# Mutating a nanobody against an enamine/imine deaminase

A lone phenylalanine stood out among the prolines and glycines of this site, a patch made almost entirely of loops on an enamine/imine deaminase from Actinomycetes. The binder was a 117-residue nanobody (VHH).

Target sequence (possibly one domain of the protein): MLSETFSAPGAPAPAARYSPVVRRGPLLAVSGQVPFVPGRLDGPVPGFREQARAVFTHLRELLGTAGAAVSDVLMVRIYLAREEDFAAMNELFDEVFGEVAPARTTIWVQLPGGLLIEADVLAVVGA

Starting nanobody: QVQLQESGGGLVEAGGSLRLSCLGSGLSGRIDEMGWFRQAPGKEREFVASIFAYIDSTNYADSVKGRFTISRDNAKNTVYLQMSSLKPEDTAVYYCAGRNLAEPAVWGQGTQVTVSS

Folding the sequences together gives this model.
């Protein structure tokens, strides 16, 4: 099947050098999602759980735009800024992916600008 | 101290275009999201557009999609709002705001945009 690209609320302007979601045949890749939420610029400073919920919500929404579901996810990569957030991340991960139990990598890295979490997924969808 | 200053407002006829600028100072290179809000007389402030510098993500209110474009020049610490196909309903004070996720947003003082019919 031909490569298809998808976008969702909050997607960058078309001058972007990457796509939020790319599908090629049965493979679907979702670019790293960060916890920015439209209209939230003037809200309170988000803690880890609020950031993590936003990231997982973005992943779910983008999967949906490409006709996929959480159950199609093969691999999740989680990038954390702080070691103390691991337990909370696992709790929220289980809420979203617990029944699916996809493969997962979790690493700790320096994330810019107060980001505490970023995540991407690889999914496999039917033809 | 982070400070934001808007410019580019003014009077324009319906159907016209206008470009707003928001210059940041004192940023220490740490503003990750910048955006525009507007407030018409007697109405609540509403979101217009925002941009995330390092992930190239933009967001727009439904009322301005397809007509407004937000962009950023990181070298100048400036965010632009290109407004096209302006309508009288776009008349408002436009406020720039910026933040990172560790701190509350900083606001500019606003610039008036008036669209005549």
């Amino acid at each position: 099947m031909l490569s298809e690209t998808f976008s969702a609320p909050g997607a960058p302007a078309p001058a972007a050098r990457y796509s939020p979601v790319v599908r090629r045949g049965p493979l679907l890749a979702v670019s790293g999602q960060v916890p920015f939420v439209p209209g939230r610029l003037d809200g309170p400073v988000p803690g880890f759980r609020e950031q993590a919920r936003a990231v997982f919500t973005h992943l779910r929404e983008l999967l949906g735009t490409a006709g996929a579901a959480v159950s199609d996810v093969l691999m999740v990569r989680i990038y954390l800024a702080r070691e103390e957030d691991f337990a909370a991340m696992n709790e929220l991960f289980d809420e979203v992916f617990g029944e699916v139990a996809p493969a997962r990598t979790t690493i700790w890295v320096q994330l810019p600008g107060g980001l505490l979490i970023e995540a991407d997924v690889l999914a496999v969808v039917g033809a | 101290q982070v400070q934001l200053q808007e410019s580019g407002g003014g009077l324009v006829e319906a159907g016209g275009s206008l470009r707003l600028s928001c210059l940041g100072s004192g940023l220490s290179g740490r503003i990750d999201e910048m955006g525009w809000f507007r407030q018409a007389p007697g109405k609540e402030r509403e979101f217009v557009a925002s941009i995330f510098a390092y992930i190239d993500s933009t967001n727009y209110a439904d009322s301005v999609k397809g007509r407004f474009t937000i962009s950023r020049d990181n070298a100048k610490n400036t965010v632009y709002l290109q407004m096209s196909s302006l309508k009288p309903e776009d008349t408002a004070v436009y406020y720039c705001a910026g933040r990172n996720l560790a701190e509350p947003a900083v606001w500019g003082q606003g610039t008036q945009v008036t669209v005549s019919s």

All structures here were computer models, and every binding outcome was predicted from them rather than measured. Numbering runs sequentially along each chain, with no antibody scheme. A script chose the mutations, and each candidate was built on and compared with the working design, meaning the best one so far.

At the outset, the nanobody's CDR2 lay against target Phe36, Pro38 and Pro112. Its CDR3 and framework met the target loop around Leu41, and CDR3 also reached target Gly114 and Leu115.

## 1. G35R+D56N

G35R+D56N was predicted to weaken binding. In CDR1, Gly35 had only grazed target Leu41, while Asp56 in CDR2 had no consistent partner. The candidate gave no reliable pose, so its new contacts were unknown. Arginine may have been too bulky for a glycine's place, but neither mutation was tested alone.

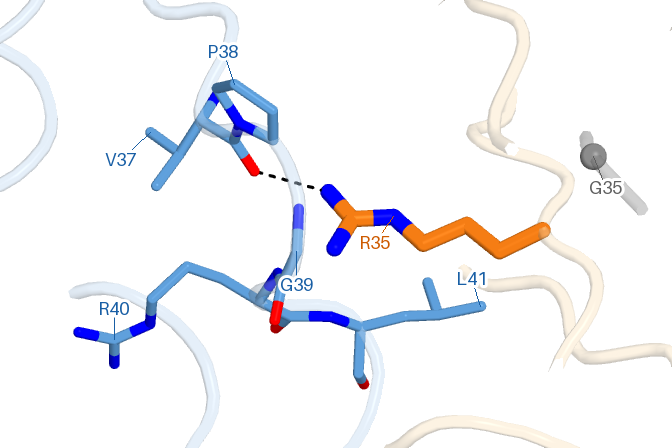
G35R near target Arg40 and Leu41, with the old side chain gray, the new one orange and target residues blue. These views use one predicted model apiece and draw its polar contacts as dashes; a bond that most other predictions lack is treated as absent in the text.

## 2. I55V+S57M+R99F+E103Y

The calculation disfavored I55V+S57M+R99F+E103Y, and no dependable complex emerged. Binder Ile55, Ser57 and Glu103 had been marginal contacts, but Arg99 in CDR3 had rested on target Leu41 and hydrogen-bonded to the backbone of Leu41 and Gly43. A phenylalanine side chain cannot donate such bonds, making R99F a plausible, unproven cause.

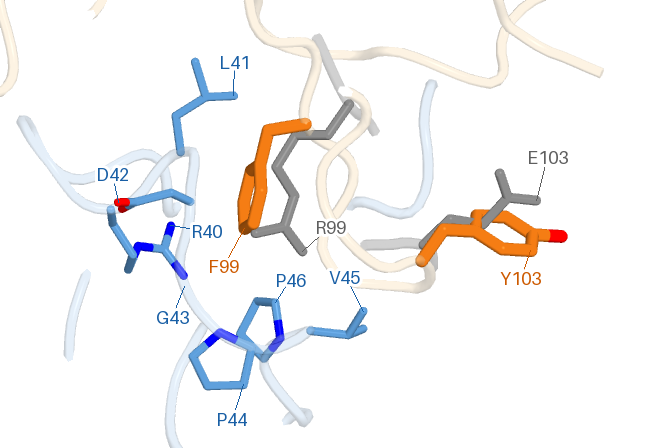
R99F and E103Y laid onto the earlier pose, beside the target loop from Arg40 to Pro46.

## 3. E103I

E103I ranked about level with the working design and was not kept. Like the glutamate it replaced in CDR3, isoleucine only brushed target Val45, and binder Glu33 lost its contact with target Phe36. A hydrophobic side chain apparently had little to bury at this edge.

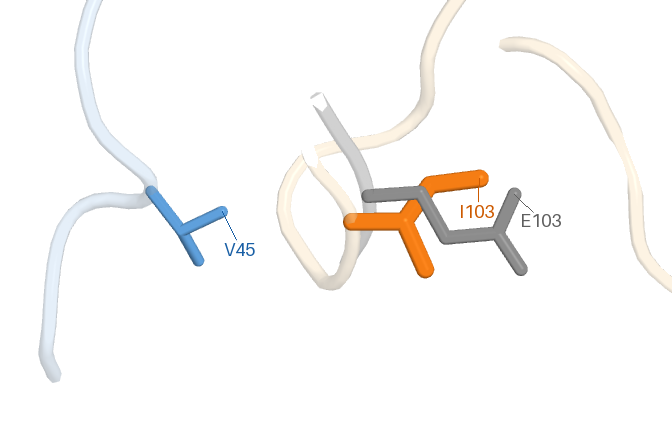
E103I beside target Val45.

## 4. F52R+A102V

F52R+A102V came out behind in the prediction, without a trustworthy pose. Phe52 in CDR2 had packed against target Phe36, so arginine put a charge where aromatic rings had met. Ala102 in CDR3 had lightly touched target Val45 and Gly114, where a branched valine might have been awkward. Either could have been responsible.

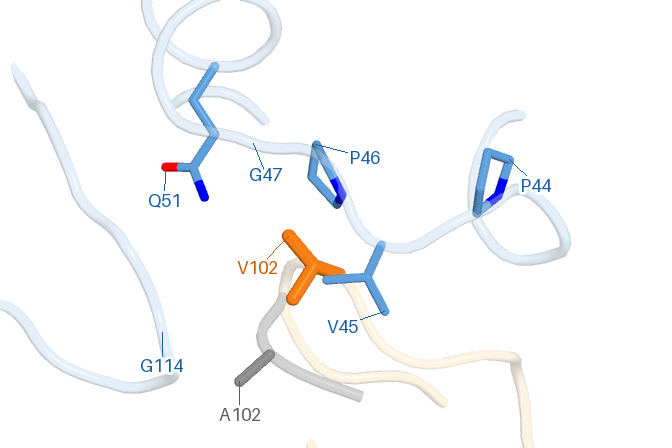
A102V laid onto the earlier pose, near target Val45, Pro46 and Gly114.

## 5. F52Y+N59H+L101I+E103M

F52Y+N59H+L101I+E103M underperformed in silico and could not be placed with confidence. In CDR2, Phe52 had met target Phe36, and Asn59 target Pro38. Leu101 in CDR3 had nestled among target Pro35, Phe36, Pro46, Gly114 and Leu115, whereas Glu103 was peripheral. Isoleucine branches closer to the backbone than leucine and may have fitted that hollow poorly, though the other mutations confounded the comparison.

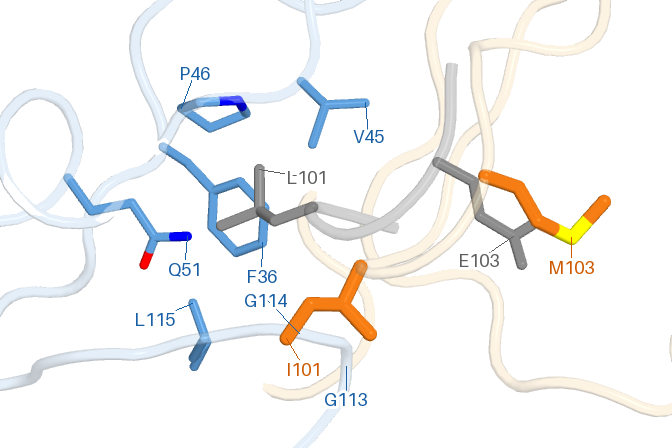
L101I and E103M laid onto the earlier pose, near target Phe36, Val45, Pro46 and Leu115.

## 6. Y54F

Y54F left predicted binding essentially unchanged. Tyr54 in CDR2 had leaned on target Pro112; the pose shifted, and the phenylalanine met target Phe36 instead, while binder Glu33 lost touch with that ring. This looked like an even trade of contacts, and the working design kept its tyrosine.

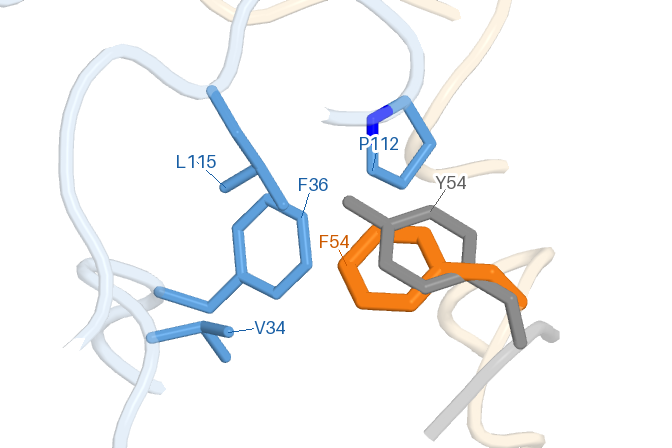
Y54F with target Val34, Phe36, Pro112 and Leu115.

## 7. R99K+P104R

R99K+P104R ranked lower and yielded no reliable pose. Lysine preserved the charge of binder Arg99 but lacked the broad guanidinium group suited to bridging the target backbone at Leu41 and Gly43. P104R also removed a rigid CDR3 residue that had rested on target Val45. Their effects could not be separated.

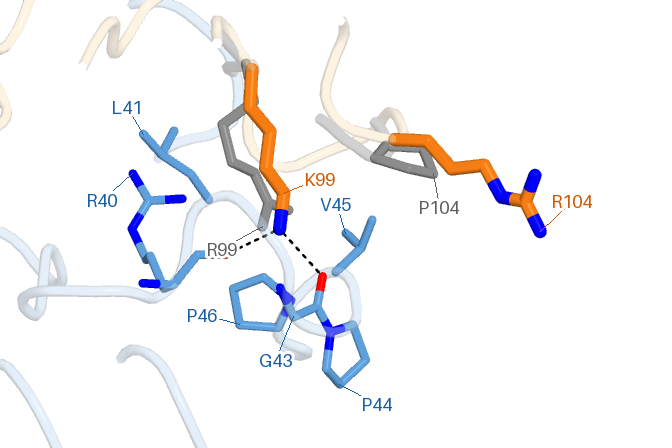
R99K and P104R beside target Leu41, Gly43 and Val45.

## 8. R30Y+L101K

The prediction put R30Y+L101K behind the working design, with the binding mode unresolved. Arg30 in CDR1 had made no lasting contact, while binder Leu101 had occupied the nonpolar hollow by target Phe36 and Leu115. The cost of burying a lysine's charge there seemed the likelier explanation.

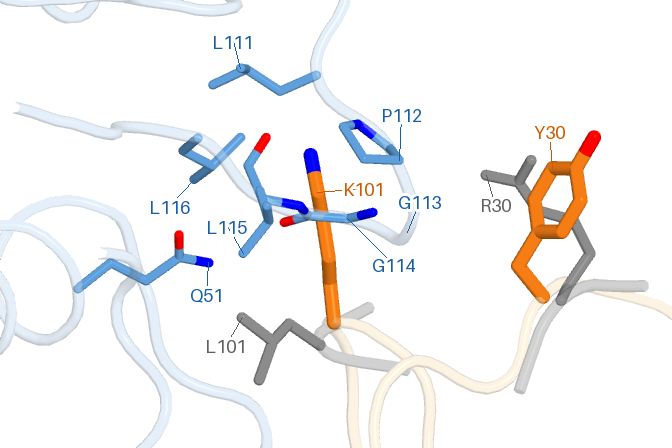
L101K and R30Y laid onto the earlier pose, near target Pro112, Gly114 and Leu115.

## 9. E33S+Y54M+D56L+S57R

E33S+Y54M+D56L+S57R performed about as well as the working design in silico and was set aside. In CDR1, Ser33 retained the glutamate's contact with target Phe36 but not with Leu41. In CDR2, Met54 took over on target Pro112, Leu56 gained target Ala15, and Arg57 skimmed target Gln33, His58 and Glu61 instead of Pro12. Binder Pro104 came off target Val45. Gains and losses may have canceled.

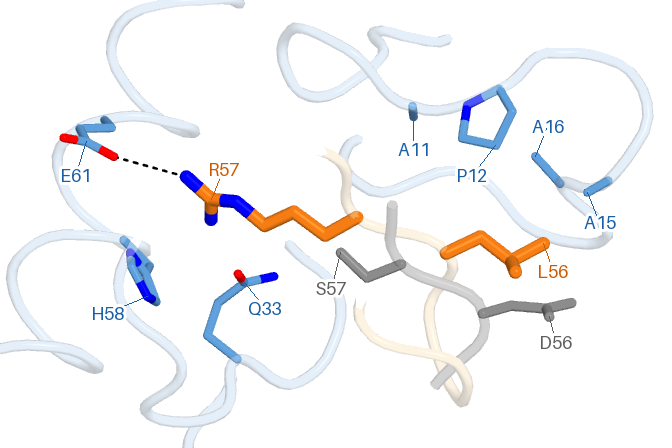
D56L and S57R near target Pro12, Ala15, Gln33, His58 and Glu61.

## 10. Y54F+L101D

Y54F+L101D was disfavored by the calculation, which found no convincing pose. Because Y54F alone had been neutral, suspicion fell on L101D. Aspartate is short and charged, and probably could neither fill the space binder Leu101 had held between target Pro35, Pro46 and Leu115 nor find a polar partner to offset its burial.

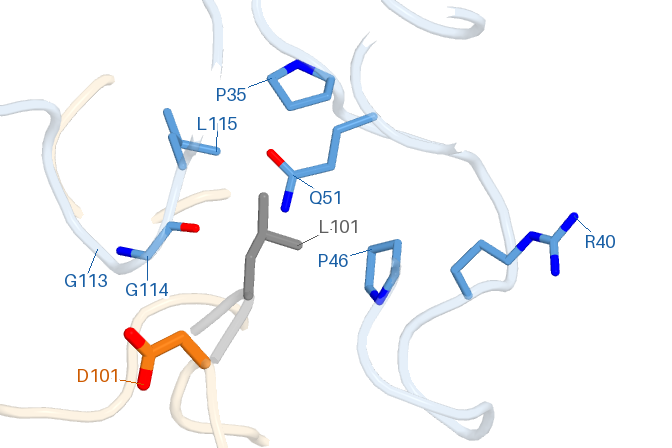
L101D near target Pro35, Pro46, Gly114 and Leu115.

## 11. I55K+D56G

I55K+D56G was predicted to strengthen binding and became the working design. Binder Ile55 had only skimmed target Tyr18 and Val34. Lys55 packed on Val34, formed a salt bridge with target Glu118, hydrogen-bonded to the backbone of target Gly32 and paired backbone to backbone with target Ala15. Gly56 lightly touched Ala15, where the aspartate had lacked a partner.

Nearby, binder Tyr54 gained packing on target Val34 and a hydrogen bond to Glu118, and binder Ser57 settled on target Pro12. Glycine's flexibility may have let CDR2 move closer, but the credit belonged to the pair.

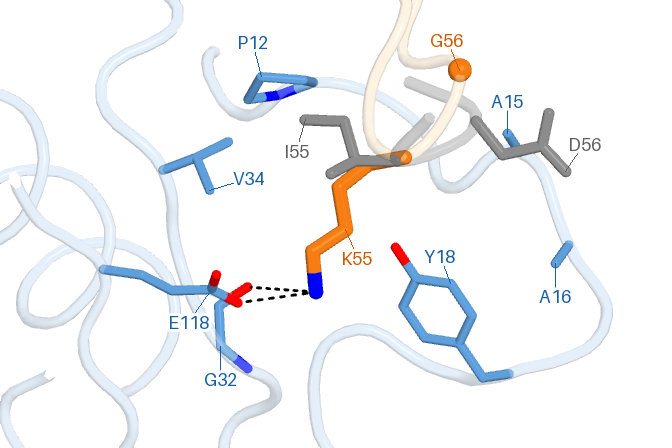
I55K and D56G with target Ala15, Tyr18, Gly32, Val34 and Glu118.

## 12. G29F+G35R+N59Y+P104L

G29F+G35R+N59Y+P104L ranked far lower, and no credible complex formed. Binder Gly29 and Gly35 had grazed target Gly113 and Leu41, respectively; Asn59 had packed on target Phe36 and Pro38, and Pro104 on target Val45. Every replacement was larger, so crowding or distorted loops were reasonable guesses. G35R had now appeared in two losing candidates, though never alone.

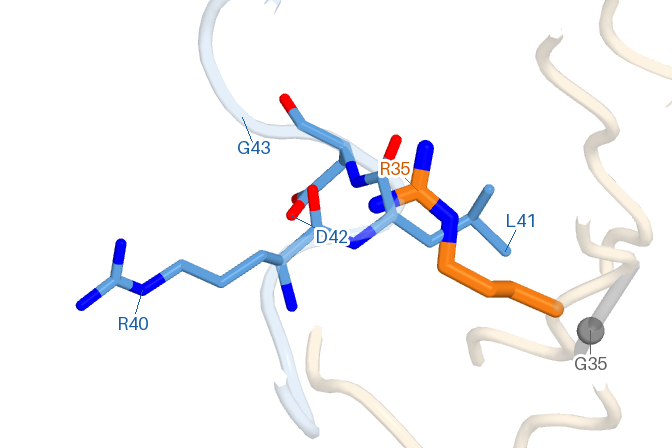
G35R laid onto the earlier pose, beside target Arg40, Leu41, Asp42 and Gly43.

## 13. G29W+A97F

G29W+A97F was predicted to weaken binding greatly and left the pose undetermined. Ala97, at the base of CDR3, had packed directly against target Leu41, and a phenyl ring may have taken the space that leucine needed. Tryptophan in place of CDR1 Gly29, near target Gly113, could equally have disrupted the fit.

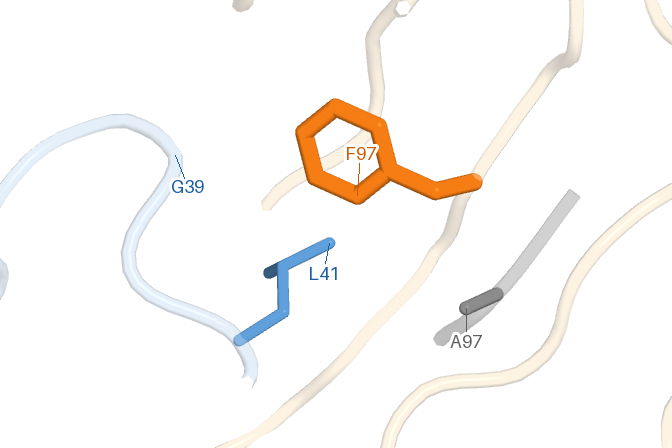
A97F near target Gly39 and Leu41.

## 14. A102S

A102S came out ahead in the prediction and was carried forward. Binder Ala102 had made only glancing contact with target Val45 and Gly114, whereas serine hydrogen-bonded to the Gly114 backbone. A small hydroxyl seemed well suited to the exposed backbone of a glycine loop, evidently outweighing the loss of binder Arg99's bond to the target Leu41 backbone.

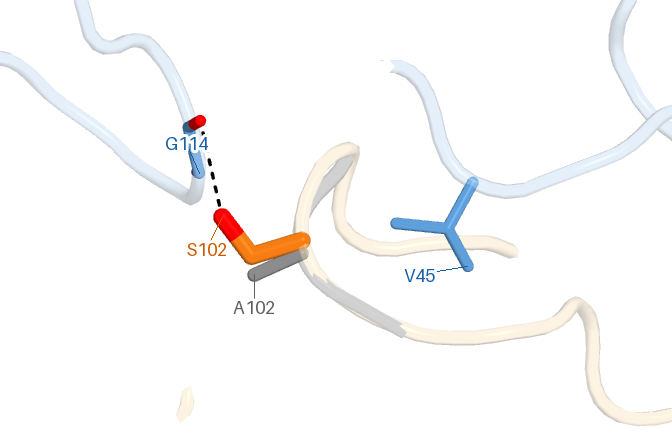
A102S with target Val45 and Gly114.

## 15. R30S+D32T+K55I+G98F

R30S+D32T+K55I+G98F outperformed the working design in silico and replaced it. In CDR1, Ser30 grazed target Gly113 as arginine had, and Thr32 kept the aspartate's packing on target Phe36 and Gly113 but not its bond to the Gly114 backbone. The restored Ile55 packed on Phe36, giving up the lysine's contacts, which by then involved target Ala15, Tyr18 and Gly32. Phe98, like the glycine before it, hardly reached target Leu41.

In CDR3, Arg99 regained its bond to the Leu41 backbone, Asn100 swapped a bond to the Gly114 backbone for packing on Gly113, and Leu101 formed a backbone-to-backbone bond with Gly113. Binder Tyr54 left target Val34. A closer fit around Phe36 and Gly113 may have explained the gain, which no single mutation could claim.

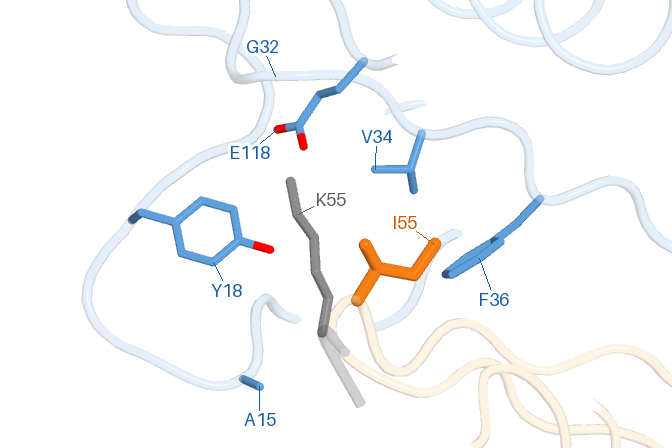
K55I with target Ala15, Tyr18, Val34, Phe36 and Glu118.

## 16. T32N

The calculation strongly disfavored T32N. Binder Thr32 had packed on target Phe36 and Gly113, but asparagine held no consistent contact and the pose moved. Binder Phe52 lost target Val37 and Pro38, and Tyr54 lost Phe36. New contacts from binder Ile31, Phe47 and Ile55 to target Pro112, Gly39 and Ala15, respectively, did not compensate.

Position 32 appeared to help seat the nanobody. The similarly shaped aspartate had held these contacts in an earlier design, however, so shape alone did not explain the drop.

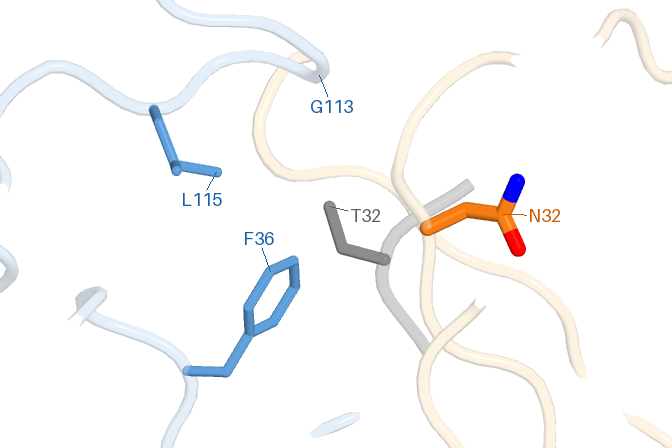
T32N near target Phe36, Gly113 and Leu115.

## 17. Y54F

Y54F, made on this later background, ranked about the same and was not adopted. Binder Phe54 packed on target Phe36 and Pro112 just as tyrosine had, suggesting that the hydroxyl added little in this pose.

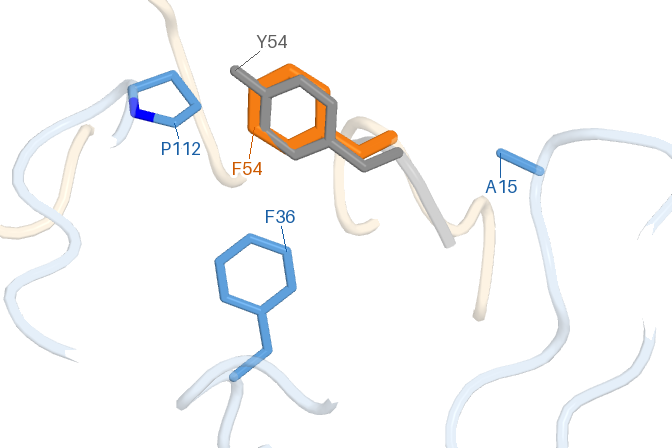
Y54F with target Ala15, Phe36 and Pro112.

## 18. E103R

E103R came out neither ahead nor behind in the prediction, and the working design stood. Arginine only brushed target Val45, as glutamate had, while binder Tyr54 slipped off target Phe36. Tolerance of a full charge reversal suggested that position 103 faced mostly solvent.

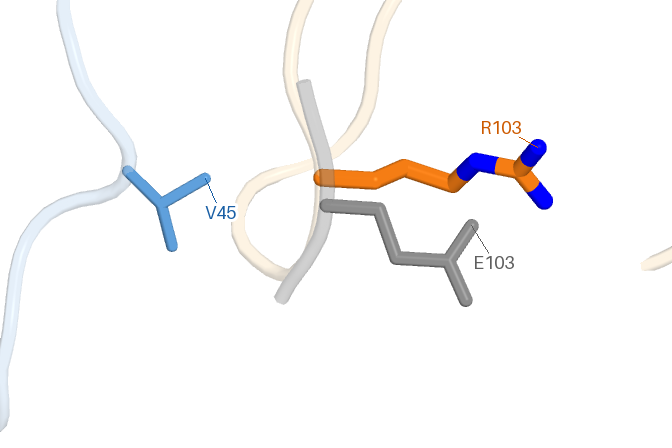
E103R beside target Val45.

## The final design and what the predictions favored

Candidate 15 was the best overall, ranking far above the start with a confidently modeled interface. It carried R30S+D32T+D56G+G98F+A102S, position 55 having returned to isoleucine.

Final nanobody: QVQLQESGGGLVEAGGSLRLSCLGSGLSGSITEMGWFRQAPGKEREFVASIFAYIGSTNYADSVKGRFTISRDNAKNTVYLQMSSLKPEDTAVYYCAFRNLSEPAVWGQGTQVTVSS

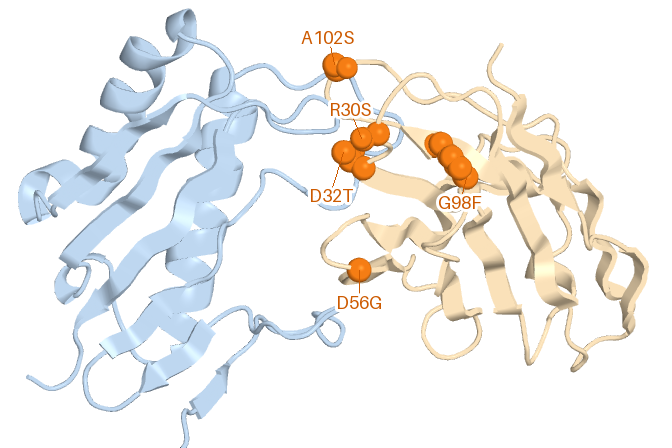
The whole final complex, with the target pale blue, the binder pale orange and side chains that differ from the start as orange spheres.

The predictions favored a largely nonpolar surround for target Phe36, supplied by binder Thr32, Phe52, Tyr54, Ile55 and Leu101. Leu101 also filled the hollow by target Pro35, Pro46 and Leu115. Target Leu41 was cradled by the small binder residues Ala97 and Ala105, along with Glu33, Arg99 and framework Phe37.

The favored polar contacts went to the target's backbone: binder Arg99 bonded to Arg40, Leu41 and Gly43, and the backbone of Leu101 to Gly113. Serine at binder position 102 was the only isolated improvement, although its bond to target Gly114 was not evident in the final model. Position 54 accepted either tyrosine or phenylalanine, and position 103 accepted acidic, basic or hydrophobic side chains.

The clearest thing to avoid was asparagine at binder position 32, followed by a charge at 101. Replacing Arg99, Phe52 or Pro104, or adding bulk at 29, 35 or 97, was also disfavored, though only in combinations that left the individual cost uncertain.